User: A tryptophan stands out at the largely helical site on this target, a fimbrial operon regulator from Proteus. What should I know before we mutate a minibinder against it?
Target sequence: MNIDKNRGSDSLLLRKNIGNFIRESRIRKSLTGAQLGELLDVSQQQISRYENGITSINIETLDMILKLLDADWSEFYRKVLVVDIIKHKLKNSDSFPFYLRV
Starting binder: PEPEESEEERQRRRRRYRRILRRIFRRHAEAMDEQIRRAREAGDPELVRFLEQARARLVRDFELLIEILD

In silico complex, binder last:
Amino acid sequence: MNIDKNRGSDSLLLRKNIGNFIRESRIRKSLTGAQLGELLDVSQQQISRYENGITSINIETLDMILKLLDADWSEFYRKVLVVDIIKHKLKNSDSFPFYLRV
Amino acid sequence: PEPEESEEERQRRRRRYRRILRRIFRRHAEAMDEQIRRAREAGDPELVRFLEQARARLVRDFELLIEILD
């Protein structure tokens, strides 16, 4: 049985979550995809591919994007990894995430 | 043009980035361990189970993150 099937599905979801974070951060900075592309010296199409989770992004490029968008790795960690897990579990329990704010 | 960065220099820089991310992740994992400790002290086993499962998922997802950001 191929365990990588589950890793492939989780990897795709993680890329999508990374892309969503980039898009939301870009919108917060009032930048268009074209403007972000210019700052990164990539095409608007490449920005769209990052934001839709279609292509992989290396760690150096992601770090540069975070800096340009005034985001940090702690916010990235929280919004990309932690929030989705909490929302999924608490939707079936209390729908109240106050325990994680301690 | 100047020669491109060597493979050794590229790998050294990527190892440095990975160390930075692991440090950040470790701080967040330690915060979760504190939340688990508090849930145990409060006598809330359902919350303990949830937090322990969330922590295990986050460790796995962080390792995937490191792989896909290669």
């Amino acid at each position: 049985m191929n365990i990588d099937k589950n890793r492939g599905s989780d990897s795709l979801l993680l890329r999508k979550n990374i892309g969503n974070f980039i898009r939301e951060s870009r919108i917060r900075k009032s930048l268009t995809g074209a403007q972000l592309g210019e700052l990164l010296d990539v095409s608007q199409q490449q920005i769209s591919r990052y934001e839709n989770g279609i292509t992989s992004i290396n760690i150096e490029t992601l770090d540069m994007i975070l800096k340009l968008l005034d985001a940090d790795w702690s916010e990235f960690y929280r919004k990309v990894l932690v929030v989705d897990i909490i929302k999924h579990k608490l939707k079936n329990s209390d729908s109240f995430p106050f325990y994680l704010r301690v | 043009p100047e020669p491109e960065e060597s493979e050794e220099e590229r790998q050294r820089r990527r190892r440095r980035y990975r160390r930075i991310l692991r440090r950040i992740f470790r701080r967040h994992a330690e915060a979760m361990d504190e939340q688990i400790r508090r849930a145990r002290e409060a006598g809330d086993p359902e919350l303990v189970r949830f937090l322990e499962q969330a922590r295990a998922r986050l460790v796995r997802d962080f390792e995937l993150l490191i792989e896909i950001l290669d």

Reply: That is the target's Trp73, part of a nonpolar surface that includes Leu14, Ile59, Tyr77 and Leu81, with charged residues such as Arg7, Glu60 and Lys89 around it. The binder meets it with two helices. All structures and binding effects here are computed, and none is measured. Each design mutates the parent, meaning the best binder so far, and is compared with it.

User: Does the L58V/L69V variant retain less affinity for the target than the parent?

Reply: Yes, it is predicted to retain far less. In the parent's second helix, Leu58 touches the target's Leu81 and Val82, while Leu69 nestles against Ile57, Asn58, Ile59 and Leu62 and forms a backbone hydrogen bond with Ile59. The variant has no reliable pose. Valine is shorter and less suited to helices, but either mutation could be responsible.

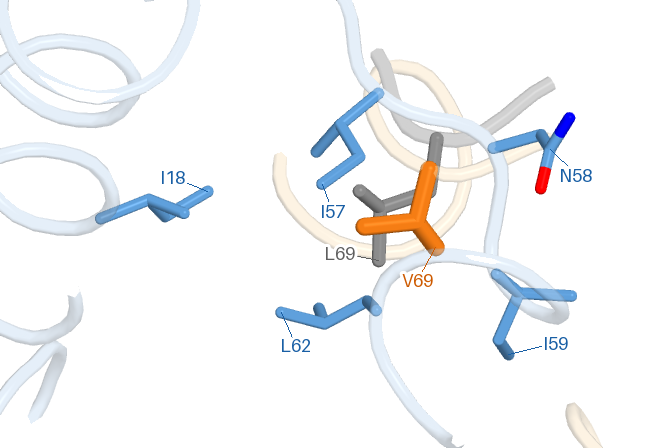
L69V near the target's Ile57, Asn58, Ile59 and Leu62, with the old side chain gray, the new one orange and target residues blue. Here and below, any dashes link polar atoms that lie close in one sampled model; the discussion ignores those that don't recur across predictions.

User: For Y17V/L64I, which way does binding move?

Reply: Upward: predicted binding improves greatly, and this becomes the parent. On the first helix, Val17 keeps the tyrosine's contacts with the target's Ile59 and Asp63 but trades Glu60 for Trp73. On the second, Ile64 keeps the target's Arg7 and trades Asp10 for Ser11 and Leu14. The binder's Arg10 now pairs with Glu60, and its Arg13 switches to Asp63. Both new side chains find more nonpolar company, which may explain the gain, though neither is tested alone.

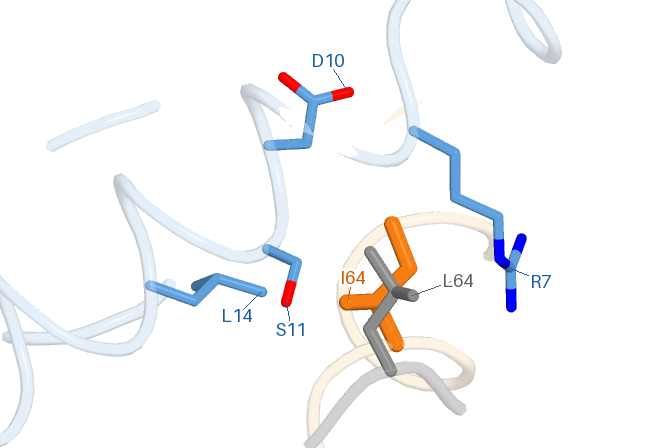
L64I beside the target's Arg7, Asp10, Ser11 and Leu14.

User: How does R13D/L69A change affinity?

Reply: It probably lowers it sharply. The binder's Arg13 forms a salt bridge with the target's Asp63, and Leu69 lies against Ile59 and Leu62. No dependable pose emerges for the variant. Aspartate would face an acidic patch and alanine would leave a hydrophobic gap, so both are plausible causes.

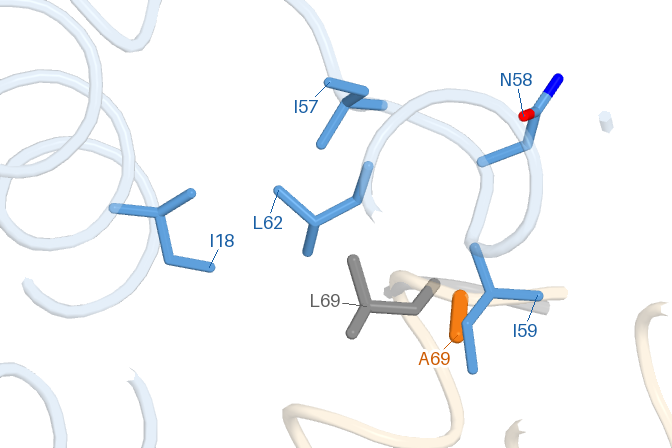
L69A with the target's Ile18, Ile59 and Leu62.

User: Does L58R/F62L retain less affinity than the parent?

Reply: Yes, the prediction is that it retains less. Arg58 keeps the leucine's contact with the target's Tyr77 but exchanges Ile85 for Val82. The binder's Phe62 rests on Tyr77 and Leu81, whereas Leu62 only grazes Leu81. Adding charge and removing a ring may both weaken this nonpolar cluster. The binder's Glu67 also loses its salt bridge to the target's Arg7.

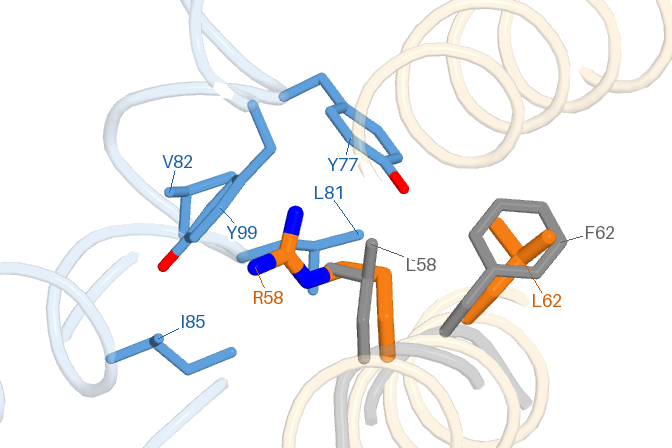
L58R/F62L among the target's Tyr77, Leu81, Val82 and Ile85.

User: In which direction does L21I/L69M move binding?

Reply: Downward: modelled binding deteriorates. Ile21 stays on the target's Trp73 and adds Ile59. Met69 keeps the backbone hydrogen bond and the packing with Ile59, but reaches Trp73 in place of the target's Leu62. Losing that fit could matter, as could putting a beta-branched residue in the first helix.

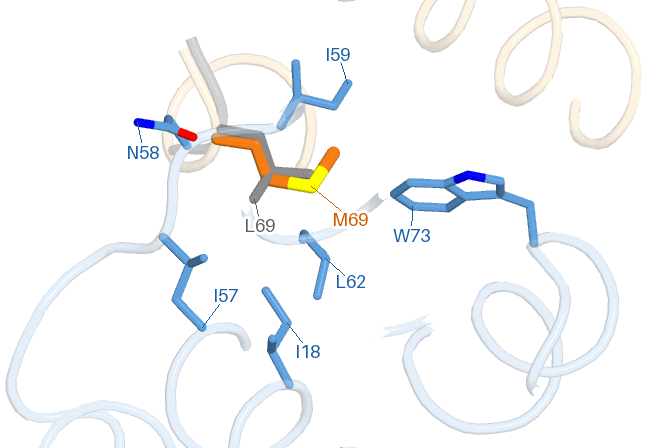
L69M near the target's Ile59, Leu62 and Trp73.

User: How does I64Y change affinity?

Reply: It probably lowers it. Tyrosine keeps the target's Arg7 and Ser11 but touches Asp10 instead of Leu14. The binder's Arg60 loses its salt bridge to Asp10, and its Ile68 leaves Ser11 and Arg15. This lone mutation suggests that a compact aliphatic side chain reaching Leu14 fits better than a large polar ring.

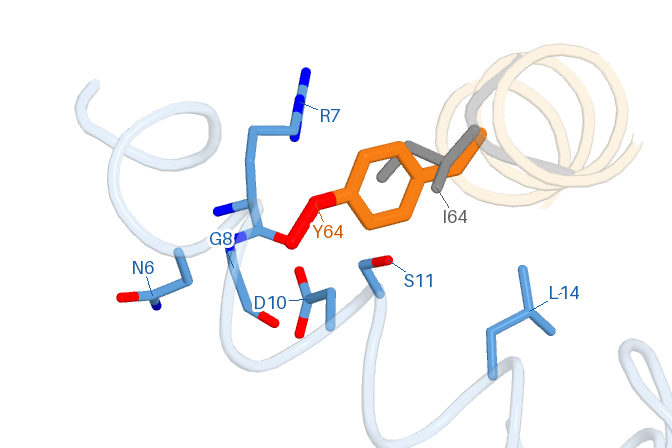
I64Y against the target's Arg7, Asp10, Ser11 and Leu14.

User: Does E67K/L69A hold less affinity than the parent?

Reply: Yes, far less in the prediction. The binder's Glu67 pairs with the target's Arg7, whereas Lys67 finds no lasting partner. Ala69 still touches the target's Ile59 but loses Leu62 and the backbone hydrogen bond. Every design that shortens residue 69 has fared badly so far, though always with another mutation present.

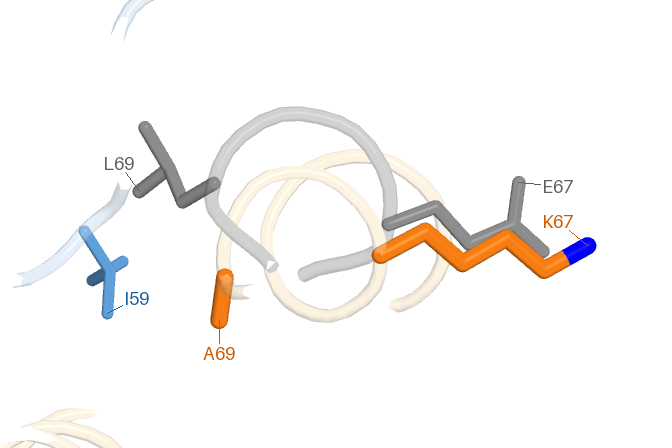
E67K/L69A near the target's Ile59, with the old binder laid onto the new pose.

User: Which way does binding go with R14Q/L58K?

Reply: Downward: it is expected to weaken. Gln14 stays against the target's Ile59 but loses the arginine's salt bridge to Glu60. Lys58 keeps Ile85 and hydrogen-bonds to the backbone of Leu81, but leaves Tyr77. As with arginine, a charge at 58 may suit this greasy surface poorly, although the two mutations cannot be separated.

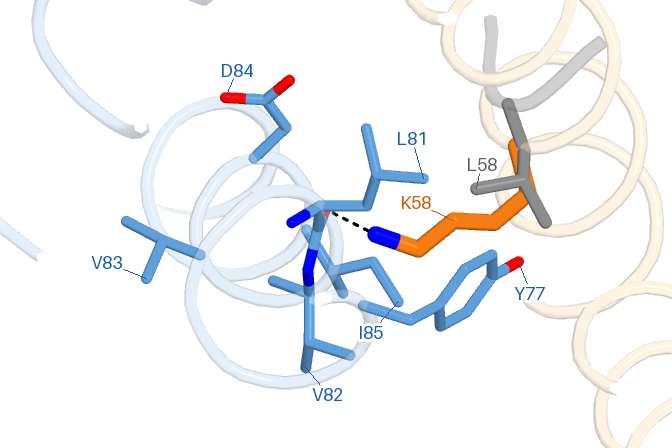
L58K beside the target's Tyr77, Leu81 and Ile85.

User: What does R57E do to affinity?

Reply: It probably raises it, and the mutation is carried forward. On the second helix, Arg57 pairs with the target's Asp10 and touches Ile85, while Glu57 lies against Lys89 instead. The binder's His28 also gains a hydrogen bond to Tyr77. An acid near that lysine is plausibly favorable, though this model shows no salt bridge between them.

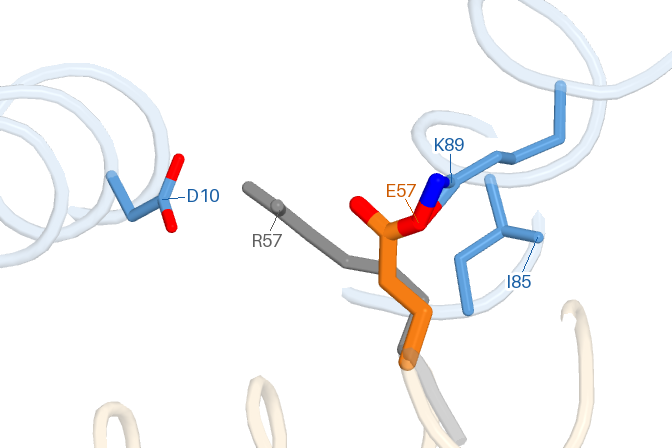
R57E with the target's Asp10, Ile85 and Lys89.

User: Does M32S/E67Q retain less affinity than this parent?

Reply: Yes, it is computed to retain less. Neither methionine nor serine at 32 holds a steady target contact here. Gln67 gives up the glutamate's salt bridge with the target's Arg7, and the binder's His28 loses its hydrogen bond to Tyr77. The missing charge is the more visible explanation, but serine could also destabilize the first helix.

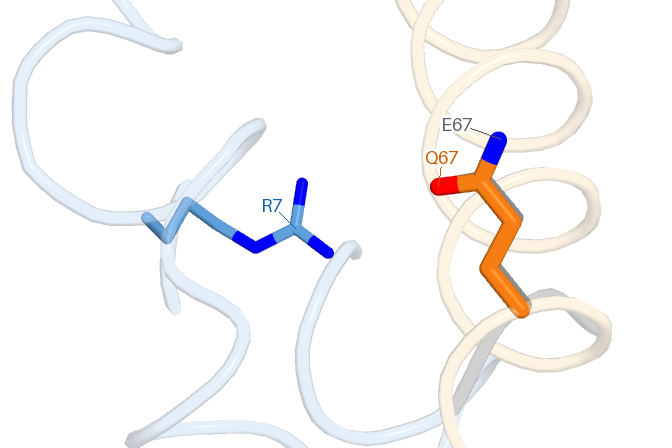
E67Q next to the target's Arg7.

User: For F25H/I68L, what is the direction of any change in binding?

Reply: Upward: predicted binding improves, making this the parent. His25 preserves the phenylalanine's packing against the target's Tyr77 and adds a hydrogen bond to it, as the binder's His28 loses its own. Leu68 keeps the target's Leu14 and Arg15 but leaves Ser11. A polar ring may suit the tyrosine, and leucine favors helices more than isoleucine does, so either could contribute.

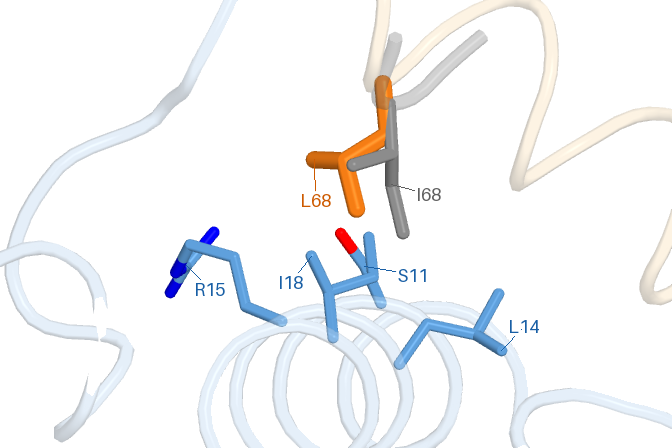
I68L near the target's Ser11, Leu14, Arg15 and Ile18.

User: How does R14K/E57D change affinity?

Reply: It probably leaves it about unchanged, so the parent stays. In this parent, Glu57 touches the target's Ile85 and forms a salt bridge with Lys89, and Asp57 does both too. Lys14 keeps Ile59 but loses the bridge to Glu60. That bridge seems dispensable, perhaps because the binder's Arg10 also pairs with Glu60.

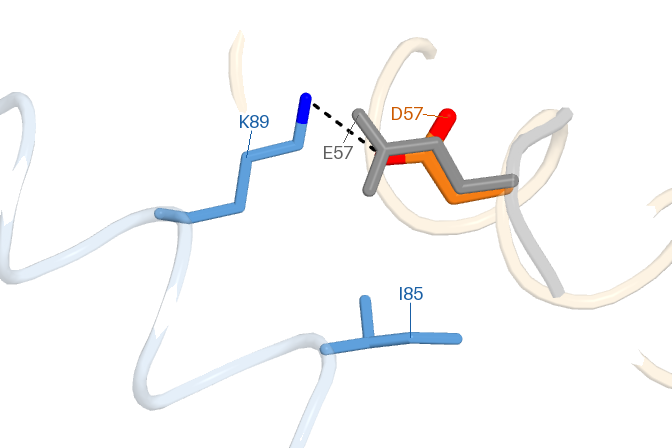
E57D beside the target's Ile85 and Lys89.

User: Does A54V/E57R retain less affinity than the parent?

Reply: No, it is predicted to retain about the same, and is not kept. Ala54 only brushes the target's Ile85 and Lys89, while Val54 reaches Leu90. Arg57 touches Ile85 and Lys89 without a salt bridge, but the binder's Asp61 now pairs with Lys89. These gains may offset undoing R57E, so an acid at 57 looks helpful without being essential.

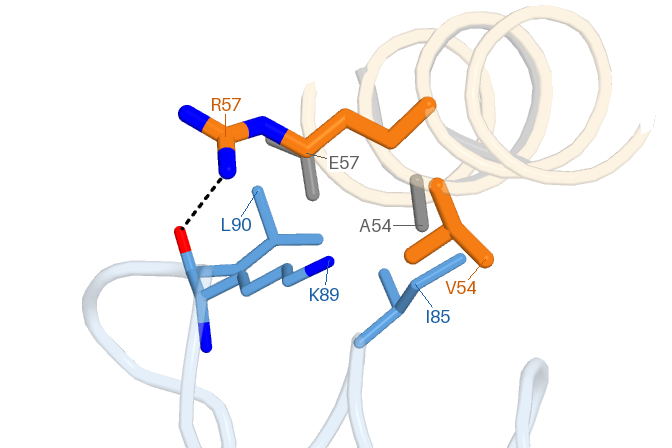
A54V/E57R with the target's Ile85, Lys89 and Leu90.

User: Which way does I24Y/E57H move binding?

Reply: Downward: computed binding deteriorates. Tyr24 meets the same target residues as isoleucine: Trp73, Ser74 and Tyr77. His57 stays near Ile85 and Lys89 but loses the salt bridge, while the binder's Phe50 leaves Lys89 and its Leu58 leaves Tyr77. Crowding by the new ring or the uncompensated charge pair could be the cause, despite new contacts with the target's Tyr99 and Leu100.

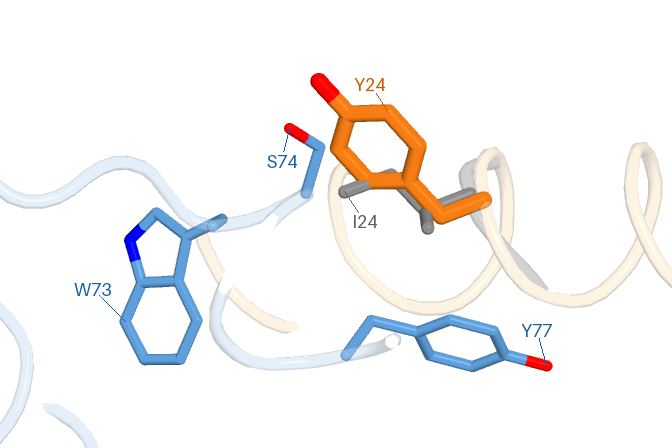
I24Y against the target's Trp73, Ser74 and Tyr77.

User: How does H28T/D61A affect affinity?

Reply: It probably makes little difference, and the parent stands. Thr28 touches the target's Tyr77 as histidine does. Ala61 removes a negative charge near the target's Asp10 and lightly contacts Leu14, Leu81 and Ile85. Relieving that repulsion brings no evident net gain, and the contacts do not show why.

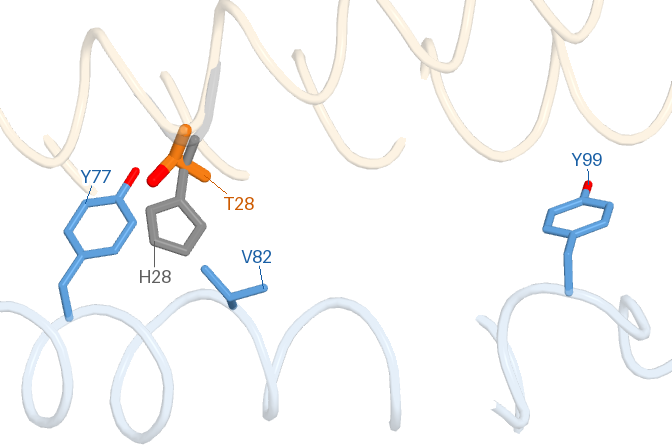
H28T near the target's Tyr77, Val82 and Tyr99.

User: Does L69I retain less affinity than the parent?

Reply: No, its predicted affinity is about the same, and leucine stays. Isoleucine preserves the backbone hydrogen bond with the target's Ile59 and the packing against Ile59 and Leu62. Given the valine, alanine and methionine designs, this spot seems to want a leucine-sized side chain while tolerating different branching.

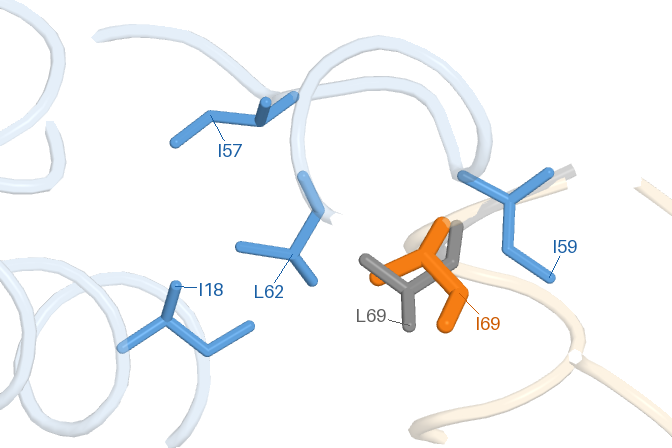
L69I among the target's Ile18, Ile57, Ile59 and Leu62.

User: For R13Y/I20M, does binding move in either direction?

Reply: No appreciable change is predicted, so the parent remains. Tyr13 replaces the salt bridge to the target's Asp63 with a hydrogen bond, lies against Glu60 and Asp63, and removes a positive charge near Lys67. Met20 touches the target's Trp73 just as isoleucine does. A neutral hydrogen-bond donor apparently can serve at 13.

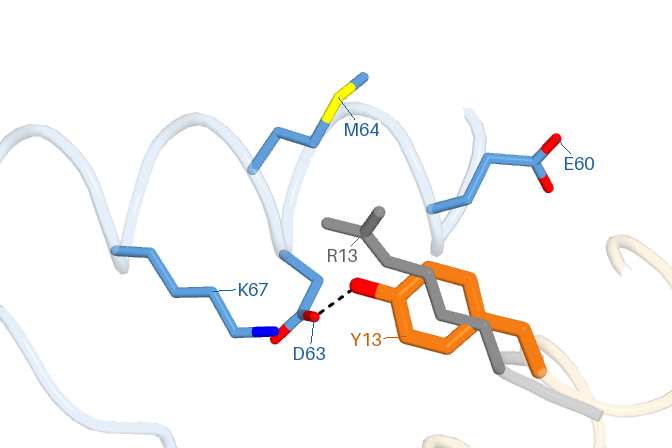
R13Y with the target's Glu60, Asp63 and Lys67.

User: How does L65Q/D70E change affinity?

Reply: It probably lowers it greatly. The binder's Leu65 sits against the target's Ile18, Phe76 and Leu81, whereas its terminal Asp70 only skims Asn58. The variant cannot be placed with confidence. A polar amide in that hydrophobic pocket is the likelier cause, although it is not tested alone.

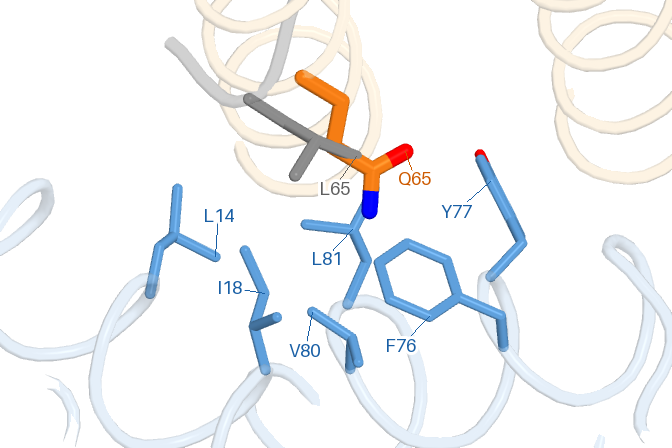
L65Q near the target's Ile18, Phe76 and Leu81, with the variant laid onto the parent's pose.

User: Which design comes out best overall?

Reply: The one carrying Y17V/F25H/R57E/L64I/I68L. It is predicted to bind far better than the start, with a confidently modelled interface.
Final binder: PEPEESEEERQRRRRRVRRILRRIHRRHAEAMDEQIRRAREAGDPELVRFLEQARAELVRDFEILIELLD

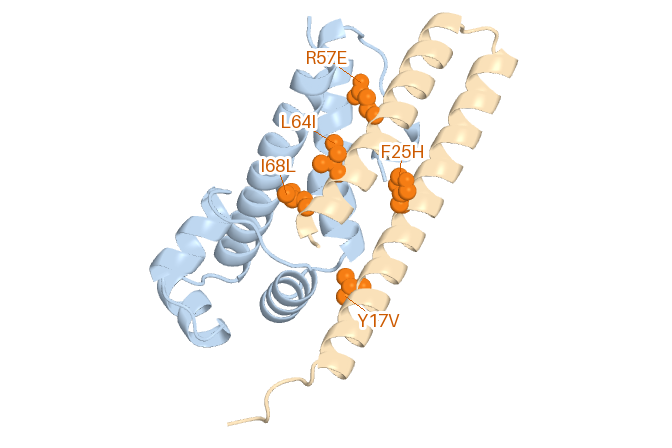
The final complex, with the target pale blue, the binder pale orange and side chains that differ from the start as orange spheres.

User: What does this target want from a binder?

Reply: The predictions favor a continuous hydrophobic face. On the binder's second helix, that means Ile64 and Leu68 against the target's Leu14, Leu65 in the pocket by Phe76, and leucine or isoleucine at 69, with its backbone bonded to the target's Ile59. The binder's Leu58 and Phe62 cover Tyr77 and Leu81. On the first helix, aliphatic residues at 17, 20, 21 and 24 surround the target's Trp73, and His25 hydrogen-bonds to Tyr77.

Around that face, the predictions favor acids at 57 and 67, facing the target's Lys89 and Arg7, and basic or hydrogen-bond-donating residues at 10, 13 and 14, facing Glu60 and Asp63. They disfavor tyrosine at 64. Less certainly, because these mutations come in pairs, they argue against shortening 69, putting a positive charge at 58, a polar residue at 65 or an acid at 13, and removing the acid at 67.